The target is a cytochrome b5 heme-binding domain-containing protein from Dinophyceae.

Target sequence: MSLSAEEVAKHASKTDCWVVVGEDVLDVTEFMEDHPGGSKAIMMFAGRDATEEFDMLHERKVIKKYGLDEGTVVLKGTFKK

Starting minibinder sequence: MTKKEIKEILQDAYDYALERLGEPTEELEVIKDVIDDINEKKEMGPFDFGYSMALGVARELIKKVDQ

Structure prediction before any mutation:
Amino acid sequence: MSLSAEEVAKHASKTDCWVVVGEDVLDVTEFMEDHPGGSKAIMMFAGRDATEEFDMLHERKVIKKYGLDEGTVVLKGTFKK
Amino acid sequence: MTKKEIKEILQDAYDYALERLGEPTEELEVIKDVIDDINEKKEMGPFDFGYSMALGVARELIKKVDQ
Repeated sequence: MSLSAEEVAKHASKTDCWVVVGEDVLDVTEFMEDHPGGSKAIMMFAGRDATEEFDMLHERKVIKKYGLDEGTVVLKGTFKK
Repeated sequence: MTKKEIKEILQDAYDYALERLGEPTEELEVIKDVIDDINEKKEMGPFDFGYSMALGVARELIKKVDQ
């Protein structure tokens, strides 16, 4: 499912938070509930592209291993600019 | 990068930006909150997402202050 920046921007609240990392649109709402440390920093990028910020510390494959496979991060679709 | 190293980077950015801005801003409050979370050992998650985002906030704030 291809998602535009306009659609992603609609999901910028603490209870409905999406971020873009690379080409992936990720729902991180549950992640923030389970991992409250740093959630205010995550909220600064709610509804926005956080690719560069994520890449500062991580390879993209950790999203699958620690987020998607655990179920706390949900892939919503592919980001289309 | 260790949590201690991340905290030191965030603290340095906080002090630098506050001195130049002269007042707290939303970005500074977010940075301080993450430092407090580290000190309180709050659960950050398996891939340090919050830390990565906080470093991003600090980086953009420094660019803004240095303009």

All structures here are computed, as is every verdict on whether a change strengthens, weakens or preserves binding; nothing is measured.

## Step 1: D33E and K41R

With D33E and K41R in the binder, predicted affinity improves over the starting design. On helix 2, D33 forms a salt bridge with target K40, whereas the longer glutamate lies against that lysine and hydrogen bonds to its backbone. Loop position 41 makes no lasting contact either way.

The surroundings shift too. Binder I6 reaches target L57, binder V30 reaches target K40, and the backbone of binder D48 bonds to target H58, while binder D37 and E43 lose their hydrogen bonds to the target backbone. The gain may lie in this resettling. The variant becomes the template, the design on which further substitutions are made.

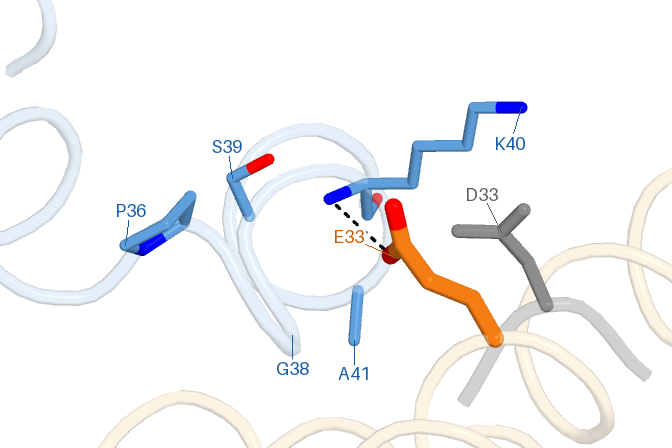
D33E beside target G38, S39, K40 and A41, with the old side chain gray, the new one orange and target residues blue. Only one of the repeated predictions is pictured each time, with dashes for its possible hydrogen bonds; the text follows the consensus of the predictions, so the two can differ.

## Step 2: I6V and D48E

The I6V and D48E changes are predicted to hurt binding. Valine on helix 1 still touches target L57, and E48 in the loop keeps the backbone bond to target H58 while leaning against both residues. Next door, however, binder F47 leaves target F31, F54 and V62 for H35 and G37. Pulling a phenyl ring from its hydrophobic pocket probably costs more than the glutamate adds. The template stands.

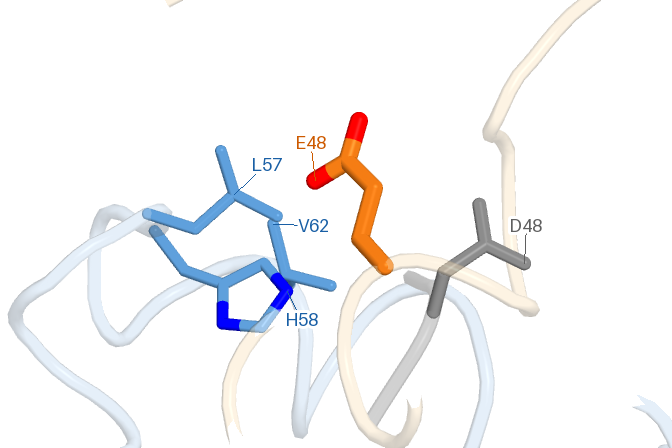
D48E with target L57, H58 and V62.

## Step 3: S52V and R59W

The computed effect of S52V and R59W on binding is a large reduction. Both sit on helix 3, where S52 hydrogen bonds to the backbone of target E53 and F54, and R59 forms salt bridges with target E52 and E53. Valine has no hydroxyl and tryptophan no charge, so either could be responsible. The variant cannot be placed reliably on the target and is dropped.

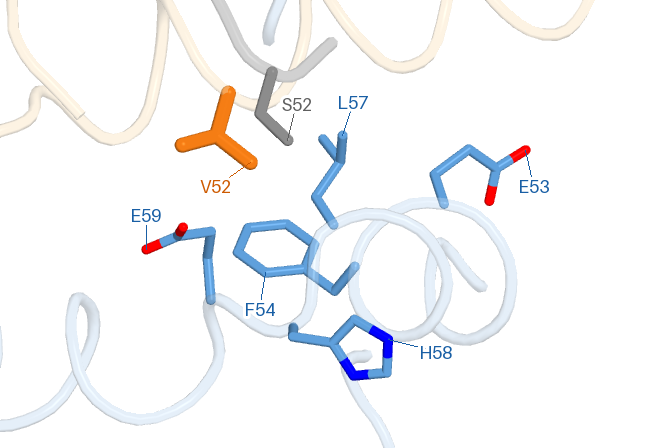
S52V near target E53, F54, L57 and H58.

## Step 4: I31L and Y51I

The complex bearing I31L and Y51I is likely tighter than the template's. Position 31 on helix 2 stays clear of the target. On helix 3, Y51 only grazes target L57, but isoleucine settles against it. That aliphatic pairing is the visible explanation, although L31 could help from within the binder. Both are carried forward.

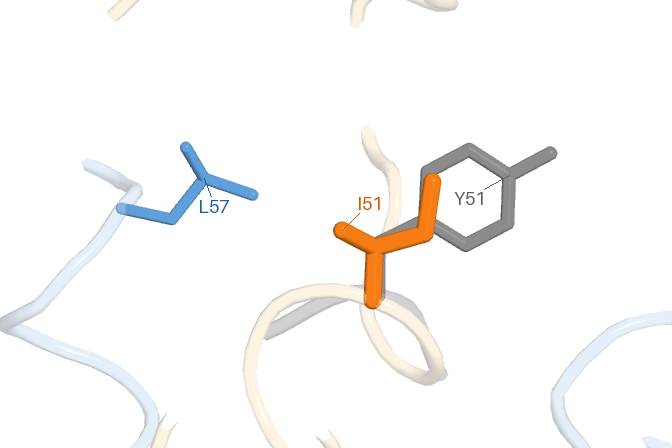
Y51I beside target L57.

## Step 5: F49M, G50S and I51Y

With F49M, G50S and I51Y, all on helix 3, predicted affinity falls below the template's. F49 reaches target V19, V28, F31, I42 and F54; methionine keeps only V28 and F31, suggesting that a flexible chain fills this cavity less well than a ring. S50 presses on target G38 and I42, which glycine merely brushes, and Y51 loosens the contact with target L57. Binder S52 also loses its hydrogen bonds to the target backbone. With several plausible causes of the loss, none is kept.

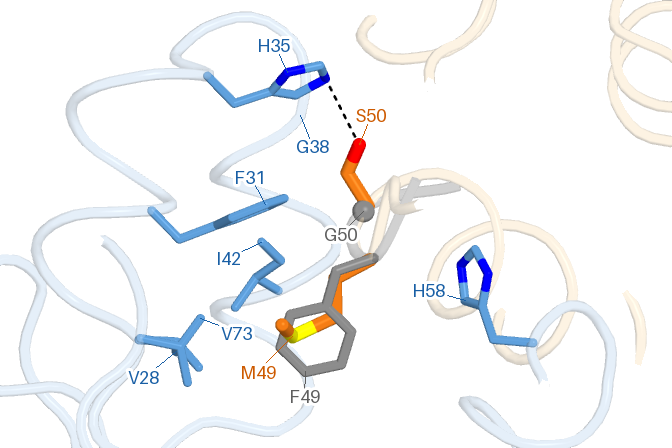
F49M and G50S among target V28, F31, G38 and I42.

## Step 6: G56E and E60Y

G56E and E60Y are predicted to hurt binding badly. G56 on helix 3 lies just within reach of target E53 and M56, while binder E60 has no persistent partner. A glutamate at 56 would bring bulk and negative charge toward an acidic patch, and tyrosine adds further bulk a turn away. This is inference, since no dependable complex emerges. The template is unchanged.

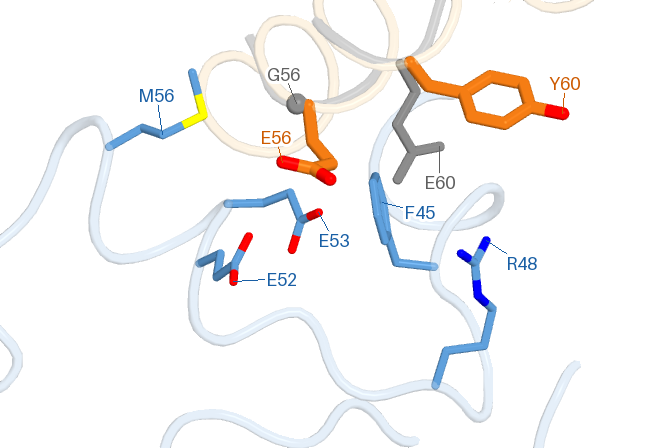
G56E and E60Y, laid onto the earlier design's pose, near target F45, E52, E53 and M56.

## Step 7: E33P and F47L

The modelled effect of E33P and F47L is about neutral. Proline only skims target G37 and K40, where glutamate rests against the lysine. L47 retains the phenylalanine's contacts with target F31, F54, V62 and Y66, trading G67 for H58. The pocket seems to accept another pure hydrocarbon, and the glutamate looks dispensable, though opposing effects could cancel. Without a gain, the template stays.

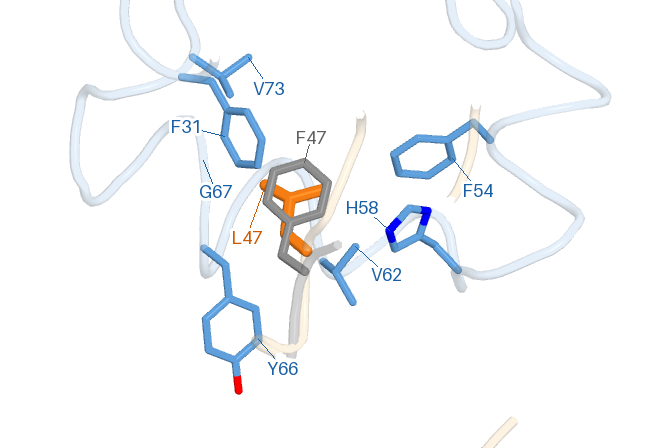
F47L among target F31, F54, H58, V62 and Y66.

## Step 8: A54K and R59K

The complex with A54K and R59K is likely far looser, and its arrangement cannot be predicted with confidence. A54 on helix 3 just reaches target A41, so a long, charged lysine may find no room. K59 keeps the positive charge but may not bridge target E52 and E53 as arginine's broad guanidinium does. Both are discarded.

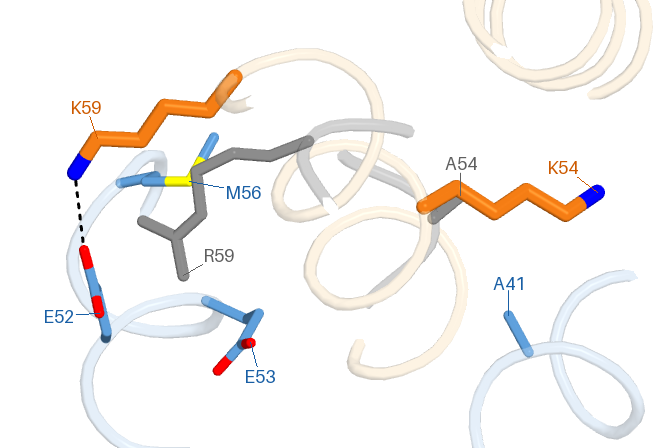
R59K and A54K with target A41, E52, E53 and M56.

## Step 9: V30I and D48L

Under V30I and D48L, predicted affinity drops sharply, leaving no trustworthy model of the complex. V30 on helix 2 fits against target K40, A41 and M44, where an extra methyl might crowd. D48 bonds to target H58 through its backbone, which leucine could also do, but aspartate just before a helix often caps it and may steady this loop. Neither substitution is retained.

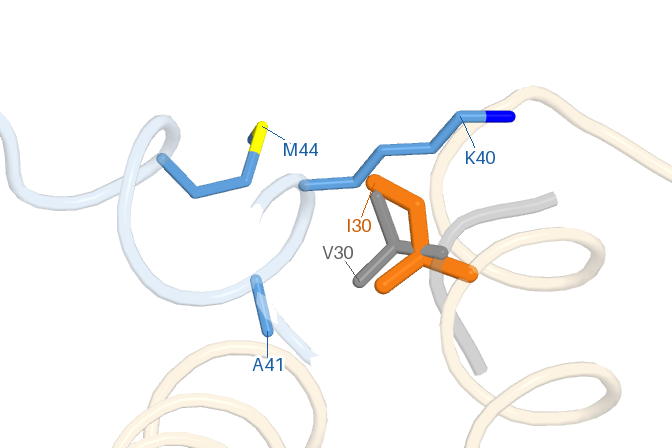
V30I against target K40, A41 and M44.

## Step 10: D37N and L55V

The D37N and L55V pair is computed to weaken binding greatly. On helix 2, N37 loses the aspartate's contact with target G37. On helix 3, L55 spans target M56 and L57, but the shorter valine reaches only M56. Binder M1 and I51 also come away from target L57, and binder S52 loses its bond to the target E53 backbone. Uncovering that leucine is a plausible cause, and the template holds.

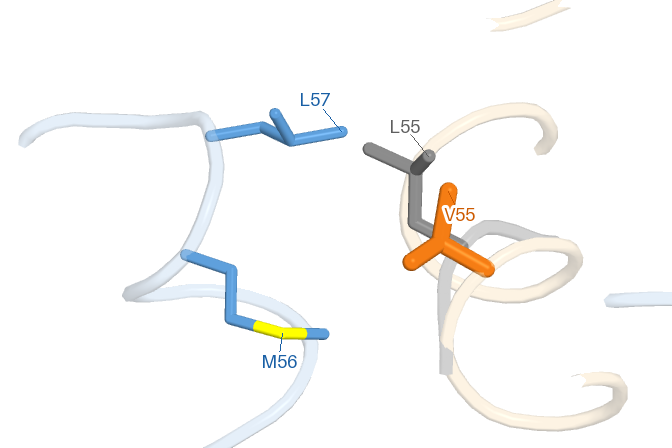
L55V with target M56 and L57.

## Step 11: E33A and F47Y

The expected effect of E33A and F47Y is a large reduction in binding. Alanine makes only glancing contact with target G37 and K40, and binder R59 loses its salt bridge to target E53. Y47 has the same neighbours as phenylalanine, so its contacts reveal no fault. Because proline was tolerated at 33, suspicion falls on burying the tyrosine hydroxyl in a greasy pocket. The pair is dropped.

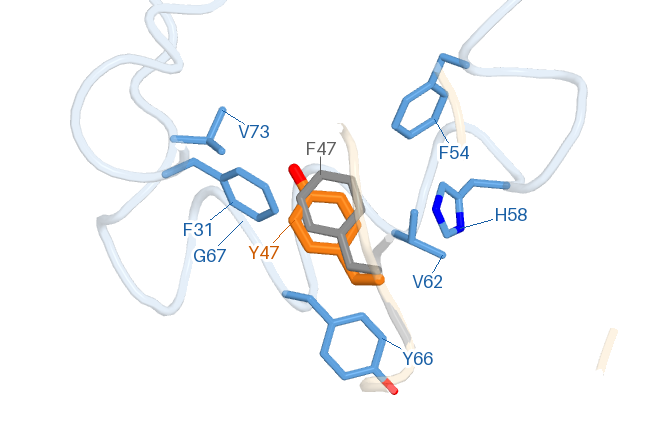
F47Y amid target F31, F54, V62, Y66 and G67.

## Step 12: E33M and F47Y

The complex carrying E33M and F47Y is likely much looser than the template's. Methionine preserves the contact with target K40, and Y47 stays in the pocket, losing only target G67. A similar loss with a different residue at 33 strengthens the case against tyrosine, though it is never tested alone. The template remains.

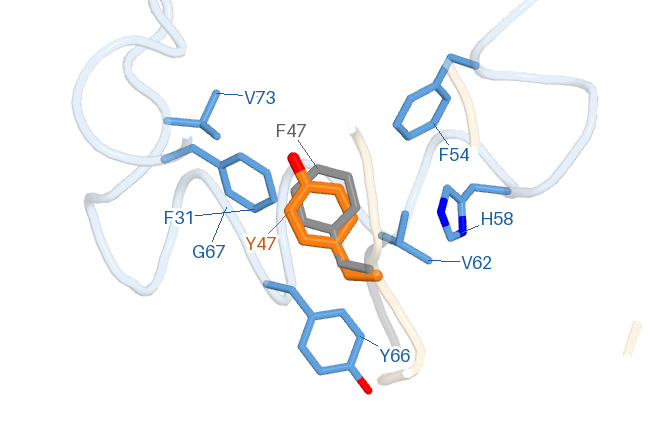
F47Y with target F31, F54, V62 and Y66.

## Step 13: P46M and M53F

With P46M and M53F, predicted affinity is greatly diminished, and no reliable binding arrangement is found. P46 rests on target Y66 and restrains the binder loop. M53 on helix 3 threads among target A41, I42, F45, A50, E53 and F54. A rigid ring may not fit where methionine bends, or the loop may need its proline. Neither change goes forward.

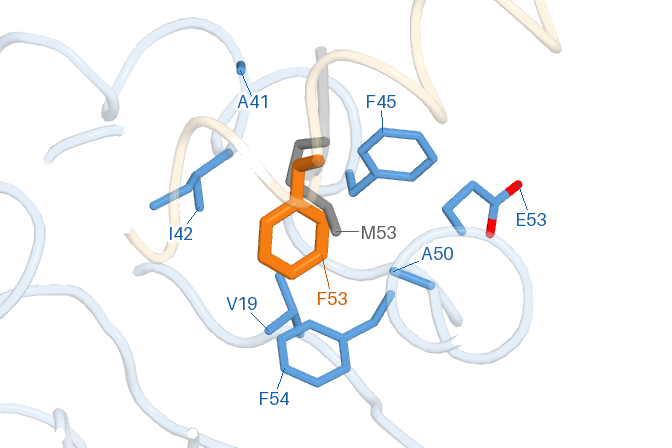
M53F among target A41, I42, F45, A50, E53 and F54.

## Step 14: E27M and M53T

E27M and M53T are predicted to hurt binding. Position 27 on helix 2 only brushes target M44 with either residue. T53 keeps target A41, I42 and F45 and adds a hydrogen bond to the I42 backbone, but falls short of target A50, E53 and F54. The new bond apparently does not repay the lost packing, so the template stands.

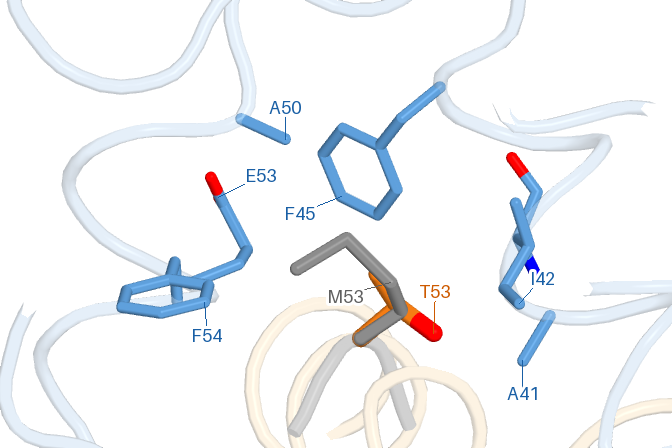
M53T with target A41, I42, F45, A50, E53 and F54.

## Step 15: I51Y and M53A

The computed effect of I51Y and M53A is again a reduction. Tyrosine makes only slight contact with target L57, and alanine, like threonine, reaches just target A41, I42 and F45. With either short residue at 53, binder F49 gains target A50 and loses V28, as though sliding toward the vacancy. Both substitutions may contribute, and both are set aside.

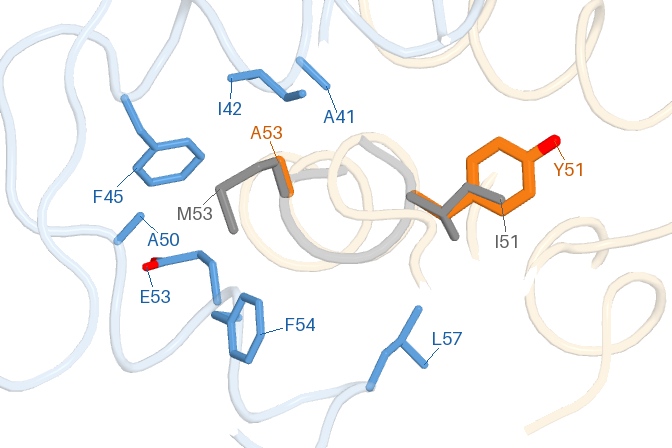
M53A and I51Y near target A41, I42, F45 and L57.

## Step 16: F47W and E60K

The complex bearing F47W and E60K is likely far looser. Tryptophan keeps all the phenylalanine's partners and adds target H58 and V73, while K60 only grazes target F45 and E53. The contacts do not explain the loss. Indole, like tyrosine, is larger than phenylalanine and carries a polar group, which may suit the pocket poorly. The template is kept.

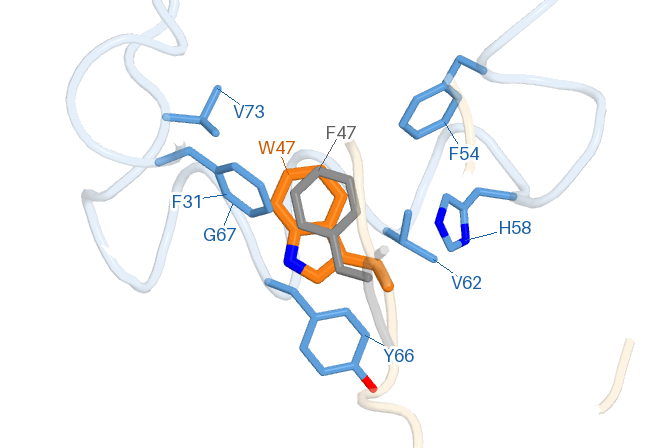
F47W among target F31, F54, H58, V62, Y66 and V73.

## Step 17: E8K, E29D and E33I

With E8K, E29D and E33I, predicted affinity improves over the template. Position 8 on helix 1 and position 29 on helix 2 stay out of contact. Isoleucine lies against target K40 as glutamate does, perhaps suiting the lysine's aliphatic stem, and binder R59 gains contact with target M56. The binder also becomes less negative, which might help against an acidic target. The credit cannot be divided, and all three enter the template.

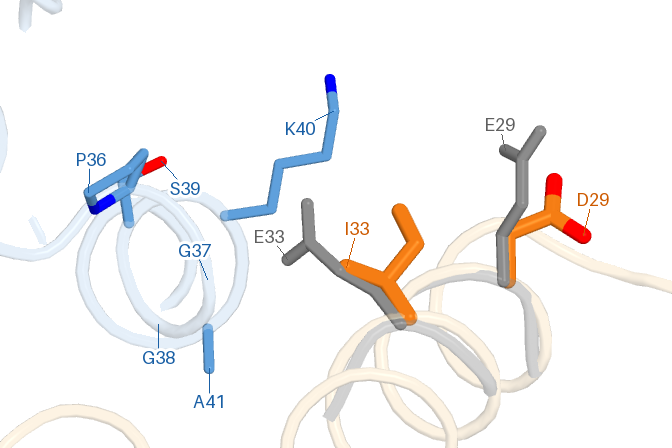
E33I and E29D near target G37, G38, K40 and A41.

## Step 18: I33E, I38M and D48E

I33E, I38M and D48E are predicted to hurt binding severely. E33 forms a salt bridge with target K40, and position 38 on helix 2 touches the target in neither form. E48 loses the backbone bond to target H58 and leans on V62 instead. Binder F47 again leaves target F31 and meets G37. That shift echoes step 2 and implicates D48E, although M38 could disturb the binder's own packing. The variant is dropped.

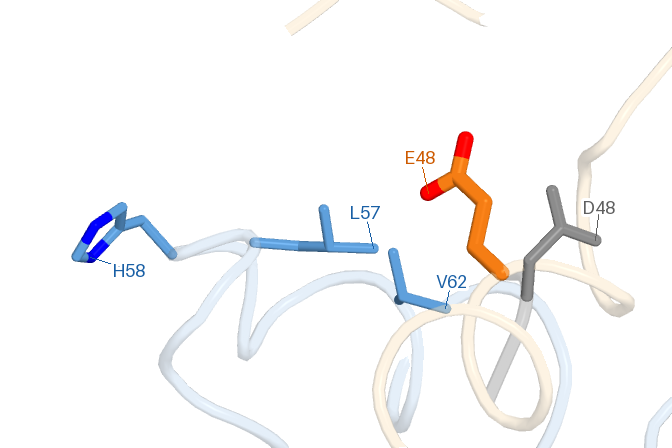
D48E beside target L57, H58 and V62.

## What the predictions favor

The best design overall comes from step 17. It differs from the start by E8K, E29D, I31L, D33I, K41R and Y51I, and is predicted to bind far better, through a confidently modelled interface.

Final sequence: MTKKEIKKILQDAYDYALERLGEPTEELDVLKIVIDDINERKEMGPFDFGISMALGVARELIKKVDQ

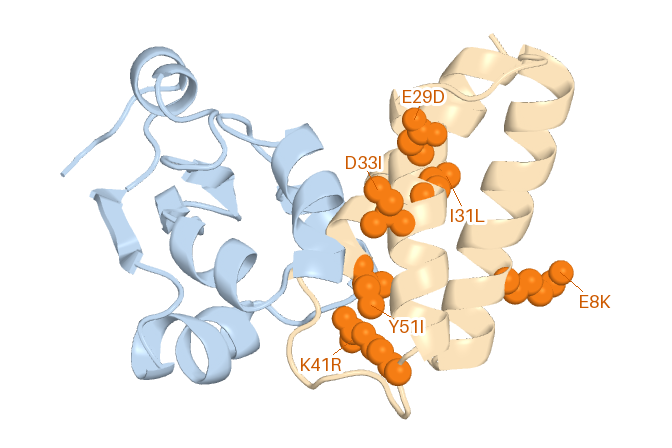
The final complex, target pale blue and binder pale orange, with side chains that differ from the start as orange spheres.

The predictions favor well-fitted nonpolar side chains at binder positions 47, 49 and 53. Phenylalanine, or perhaps leucine, suits 47, among target F31, F54, V62 and Y66. Phenylalanine at 49 reaches target V19, V28 and I42, and methionine at 53 spans from target A41 to F54. Around this core, aliphatic I51 and L55 cover target L57, while binder V30 and I33 lie along target K40, where a salt bridge appears unnecessary.

The binder's polar anchors are S52 against the target backbone, D48 beside target H58, and R59 paired with target E52. Keeping these, along with P46 and small residues at 50, 54 and 56, looks safest. Since substitutions always come in groups, the cautions are inferences: avoid tyrosine or tryptophan at 47, short or aromatic residues at 53, and replacing D48. Extra contacts alone are no guarantee of better predicted binding.